# Shaping a minibinder against thioredoxin

The starting design is a helical, 83-residue minibinder that lays its third helix against thioredoxin from Candidatus Hepatoplasma crinochetorum.

Target: MVNEFDENKLKKIIGEKKIIIIDFFATWCGPCQMFGPVFEKFSTEYEKKEIIFAKVDVDKYTDFSADQGVTSIPTIVAYKDGKEFLRFTGFRSLENLKKDFKTLL

Starting design: PSKYERLYRRLRRRAKKQPIEEAEAAFVELLQPILKDDRELRAKDDKDDDDEEELADLRRMRRMSFRPLMEYRRKRAEAAAAA

The binder's Phe66 sits in a patch formed by target Val58, Thr62, Ser65, Ala66 and Val70. On one side, binder arginines meet target Asp63 and Asp67; on the other, the helix runs past target Trp28. All structures and binding outcomes here are computed, not measured.

## 1. R63H/R73Y

Binder Arg63 forms salt bridges with target Asp63 and Asp67, while binder Arg73 touches target Trp28 and Ser72 and hydrogen-bonds to the backbone of target Thr71. What should R63H/R73Y do to target engagement?

Predicted engagement is much weaker, and no reliable pose emerges. Histidine, shorter and mostly neutral, may lose the salt bridges, though either substitution could be responsible.

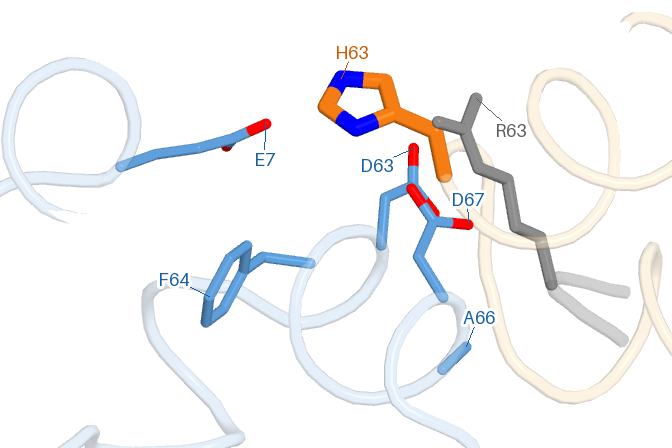
R63H laid onto the earlier pose near target Asp63 and Asp67, with the old side chain gray, the new orange and target residues blue. Here and below, any dashes link polar atoms that lie close in one sampled model; some don't hold up in repeat predictions, and the text doesn't count them.

## 2. L31F/R59T

Binder Leu31 rests on target Thr71, and binder Arg59 pairs with target Asp67. What is the net effect of L31F/R59T?

A net loss in predicted binding. The phenylalanine still meets target Thr71, but the threonine only grazes target Asp67, and binder Arg63 loses its bridge to target Asp63. Weaker charge pairing is a plausible cause.

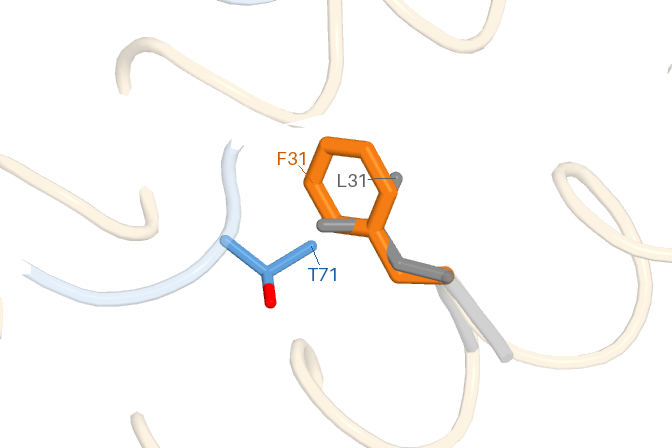
L31F beside target Thr71.

## 3. F66E/R74V

Binder Phe66 fills the central patch, and binder Arg74 leans on target Trp28. Should F66E/R74V go into affinity maturation?

No; it is predicted to undermine binding badly, leaving the binder's placement uncertain. Burying a carboxylate in a largely nonpolar patch is probably costly, and the valine may contribute too.

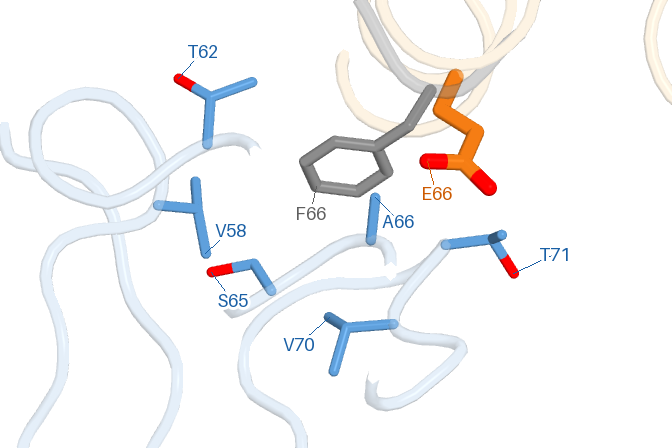
F66E among target Val58, Ala66 and Val70.

## 4. S2K/R59K/R73Y

Binder Ser2 has no steady contact, binder Arg59 meets target Asp67, and binder Arg73 reaches target Trp28, Thr71 and Ser72. Is S2K/R59K/R73Y predicted to strengthen or weaken binding?

To weaken it greatly. Without a dependable pose, the contacts cannot show why.

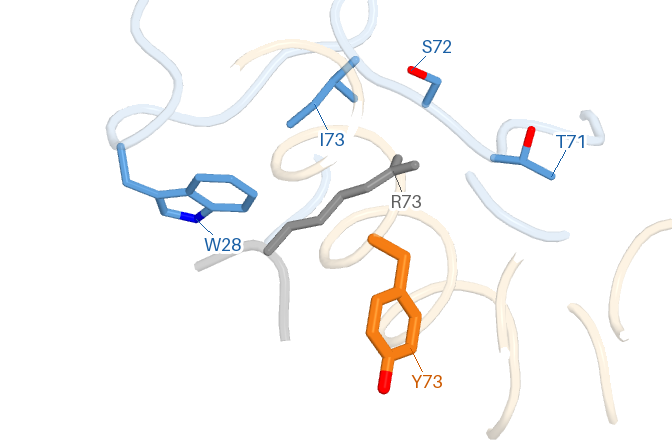
R73Y laid onto the earlier pose near target Trp28, Thr71 and Ser72.

## 5. R12M/E53D/A79E

Binder Arg12, Glu53 and Ala79 make no lasting contact with the target. Does R12M/E53D/A79E outperform the working design?

No, its predicted binding falls far short. The new residues also stay off the target, and binder Phe66 gains contact with target Thr71, so the interface does not explain the loss.

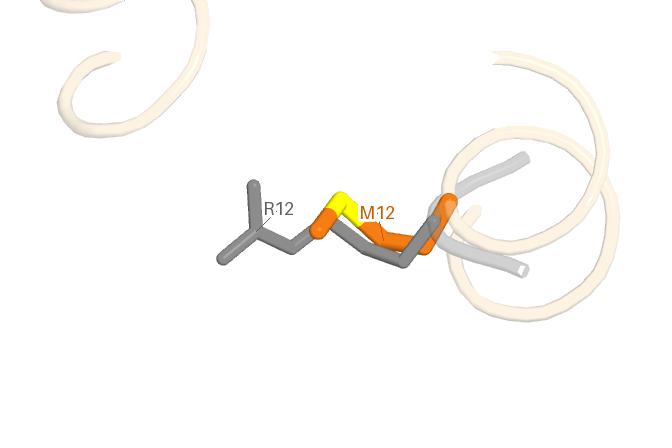
R12M, with no target residue close enough to draw.

## 6. D38E/F66W

Binder Asp38 has no steady target partner, whereas binder Phe66 occupies the central patch. How is engagement likely to change with D38E/F66W?

It is expected to be far weaker, and no trustworthy pose is found. Tryptophan is still aromatic but may be too bulky here, although its effect is not isolated.

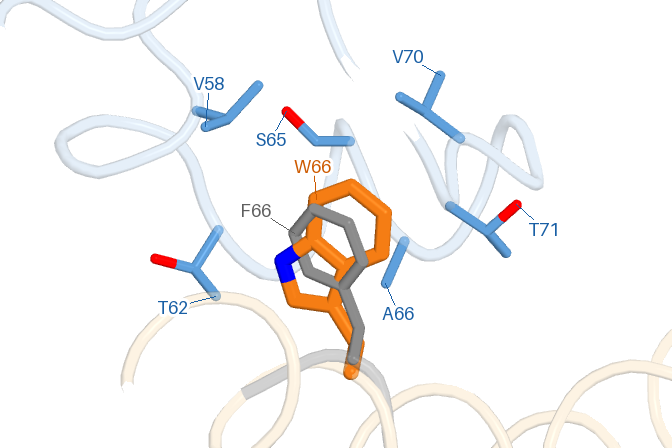
F66W among target Val58, Thr62 and Val70.

## 7. R59E/R63Q

Binder Arg59 and Arg63 both pair with target Asp67, and the latter also with target Asp63. What does R59E/R63Q do to binding overall?

It brings a large predicted loss, with no settled placement. Replacing two positive side chains with an acid and an amide probably removes attraction to the aspartates and adds repulsion.

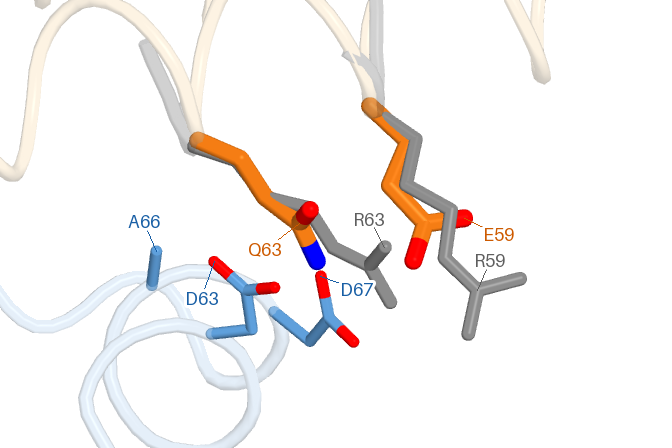
R59E/R63Q laid onto the earlier pose near target Asp63 and Asp67.

## 8. R59P/F66L/A77R

Binder Arg59, Phe66 and Ala77 touch target Asp67, the central patch and target Trp28, respectively. Is R59P/F66L/A77R worth carrying forward?

No; modelled binding drops sharply, and the pose is unresolved. Proline may disrupt the helix, leucine may underfill the patch, or arginine may crowd target Trp28.

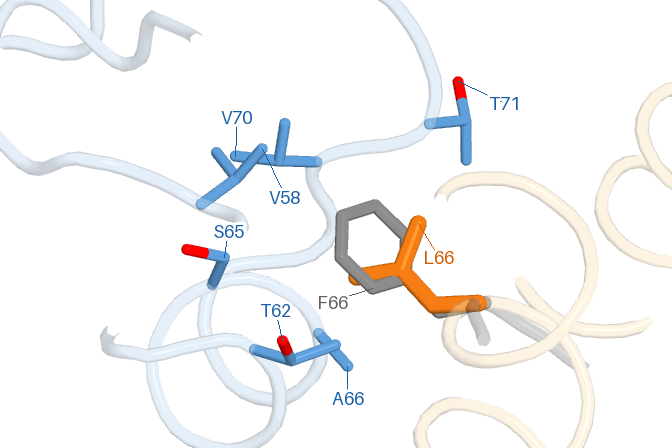
F66L among target Val58, Ala66 and Val70.

## 9. L31I/R63Y

Binder Leu31 touches target Thr71, and binder Arg63 bridges target Asp63 and Asp67. Should L31I/R63Y strengthen or weaken binding?

It is predicted to weaken it severely, with no convincing pose. Tyrosine cannot form salt bridges, a possible explanation that also fits the histidine and glutamine tried here.

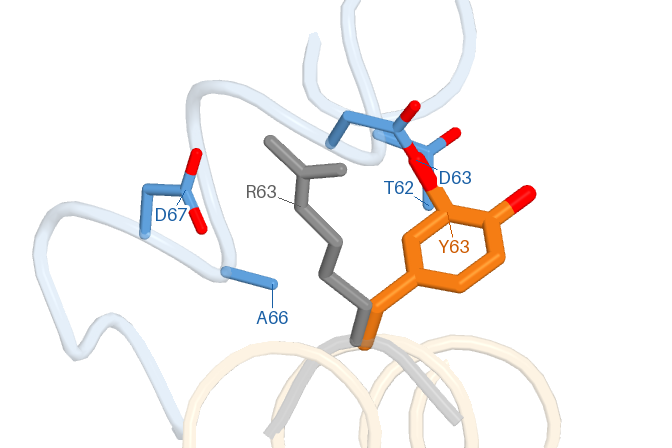
R63Y near target Asp63 and Asp67.

## 10. L31I/L35Y

Binder Leu31 lies against target Thr71, while binder Leu35 only brushes target Gly69 and Thr71. Does L31I/L35Y outperform the working design?

No, it is predicted to underperform. The tyrosine settles against target Gly69 and Thr71, but the isoleucine has no steady contact. That loss may outweigh the gain.

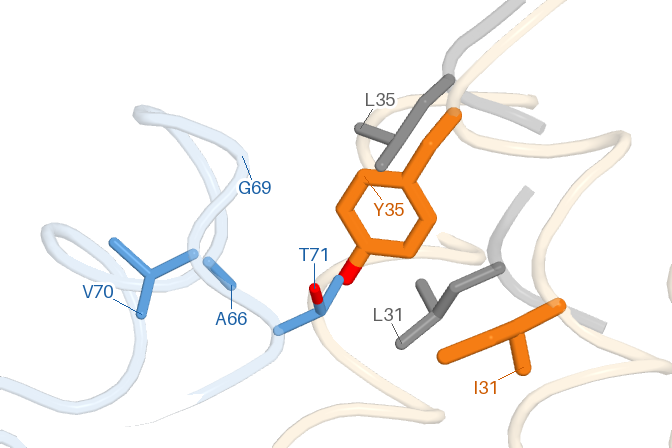
L31I/L35Y near target Gly69 and Thr71.

## 11. R59K/R73S

Binder Arg59 pairs with target Asp67, and binder Arg73 contacts target Trp28, Ser72 and the Thr71 backbone. What consequence should R59K/R73S have for engagement?

Predicted engagement is stronger, and this variant replaces the start as the working design. The lysine only skims target Asp67, and the serine keeps just target Trp28. These sparser contacts do not explain the gain, but they suggest that neither arginine is essential.

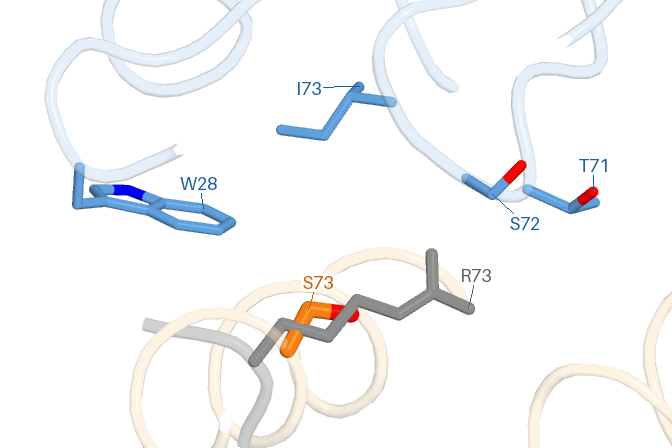
R73S near target Trp28, Thr71 and Ser72.

## 12. A56R/S73Y

Binder Ala56 has no regular target contact, and binder Ser73 touches target Trp28. What is the net effect of A56R/S73Y?

A large loss in predicted binding, so neither substitution is kept. The arginine stays off the target, while the tyrosine meets target Trp28 and Ser72 and hydrogen-bonds to the backbone of target Thr71. However, binder Met70 and Ala77 leave target Trp28, and binder Arg67 loses a salt bridge to target Asp63, which may cost more than is gained.

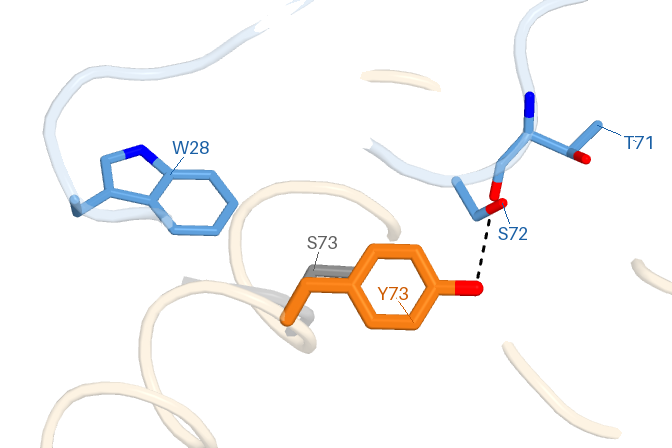
S73Y beside target Trp28, Thr71 and Ser72.

## 13. P68K/S73Y/R76A

Binder Pro68 and Arg76 lack steady target contacts, and binder Ser73 rests on target Trp28. Should P68K/S73Y/R76A go into affinity maturation?

Yes; it is predicted to boost binding and becomes the working design. The tyrosine makes the same contacts as in the previous variant, and the other new residues stay off the target. Binder Arg62 gains packing against target Ala66 and Asp67 and a salt bridge to the latter, though binder Met70 leaves target Trp28.

Since the same tyrosine appears in poor variants, it is unlikely to explain the gain alone. Removing a mid-helix proline may steady the binding helix, but no variant isolates that change.

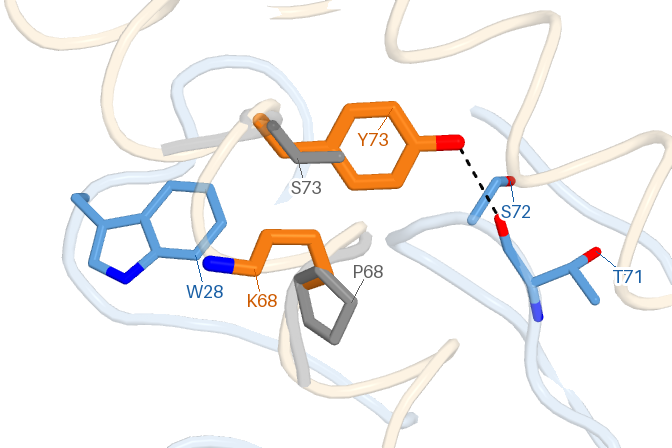
P68K/S73Y, with target Trp28, Thr71 and Ser72.

## 14. V28L/D57Y

Binder Val28 grazes target Thr71, and binder Asp57 has no steady contact. Is V28L/D57Y predicted to strengthen or weaken binding?

To weaken it greatly, so it is dropped. Neither new residue holds the target, the pose shifts, and binder Leu31, Leu35 and Arg62 lose packing against target Thr71, Gly69 and Ala66, respectively. The larger leucine may disturb how the second helix sits.

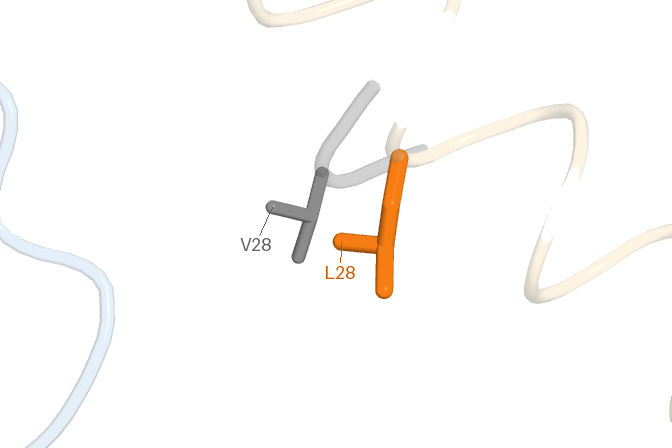
V28L, with the earlier binder laid onto the variant's pose and no target residue close enough to draw.

## 15. P1N/Y8L/K36E

Binder Pro1, Tyr8 and Lys36 make no persistent target contact. Does P1N/Y8L/K36E outperform the working design?

No, it is predicted to do far worse and is set aside. The replacements also stay off the target. Binder Arg62 and Arg63 gain contacts with target Ala66, but binder Leu35 leaves target Gly69 and binder Tyr73 loses its hydrogen bond. The effect may be indirect, through the binder's own packing.

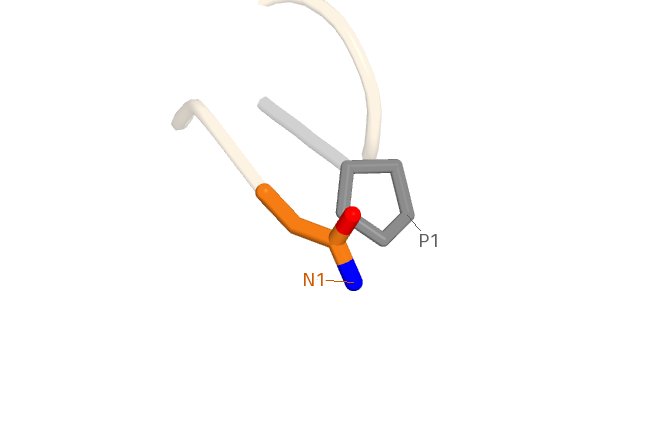
P1N, with no target residue near enough to show.

## 16. R62Q/F66I/R74K

Binder Arg62 touches target Ala66 and pairs with target Asp67, binder Phe66 fills the central patch, and binder Arg74 meets target Trp28. What should R62Q/F66I/R74K do to engagement?

Modelled engagement is much weaker, so the working design stands. The lysine keeps target Trp28, but the glutamine trades the salt bridge for a hydrogen bond to the backbone of target Ala66. In a shifted pose, the isoleucine meets target Ala66, Gly69 and Thr71, binder Met70 leaves target Val58 and Ile73, and binder Leu35 leaves target Gly69. Losing the ring, the charge or both may be responsible.

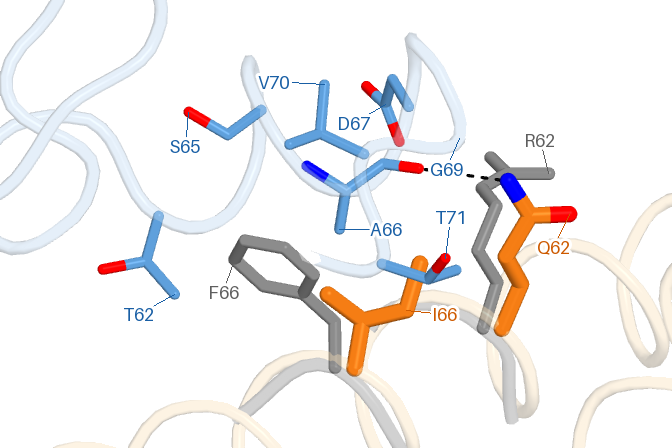
R62Q/F66I near target Ala66, Asp67, Gly69 and Thr71.

## What the predictions favor

The best design is variant 13, which differs from the start by R59K/P68K/R73Y/R76A. It is predicted to bind far better, with a confidently modelled interface.

Final design: PSKYERLYRRLRRRAKKQPIEEAEAAFVELLQPILKDDRELRAKDDKDDDDEEELADLKRMRRMSFRKLMEYYRKAAEAAAAA

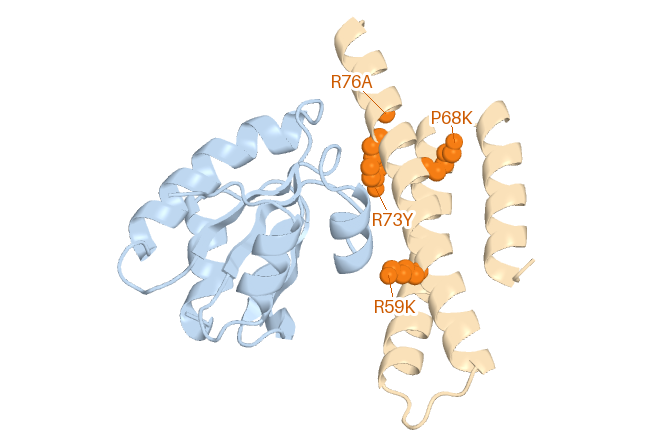
The final complex, with the target pale blue, the binder pale orange and side chains that differ from the start as orange spheres.

The predictions favor phenylalanine at binder position 66, with nonpolar Met70 against target Val58 and Ile73. Target Asp63 and Asp67 suit long, positive side chains, supplied by binder Arg62, Arg63 and Arg67, while lysine suffices at binder position 59. Binder Leu31, Leu35 and Leu69 cover the target loop around Gly69 and Thr71. Binder Tyr73 and Arg74 lie against target Trp28, although tyrosine fares well only alongside P68K/R76A.

Because substitutions always come in groups, the cautions are inferences. The predictions disfavor changing the size or polarity of binder Phe66, removing positive charge at binder positions 62 and 63, and placing proline in the binding helix. Even positions away from the target should not be assumed free to change.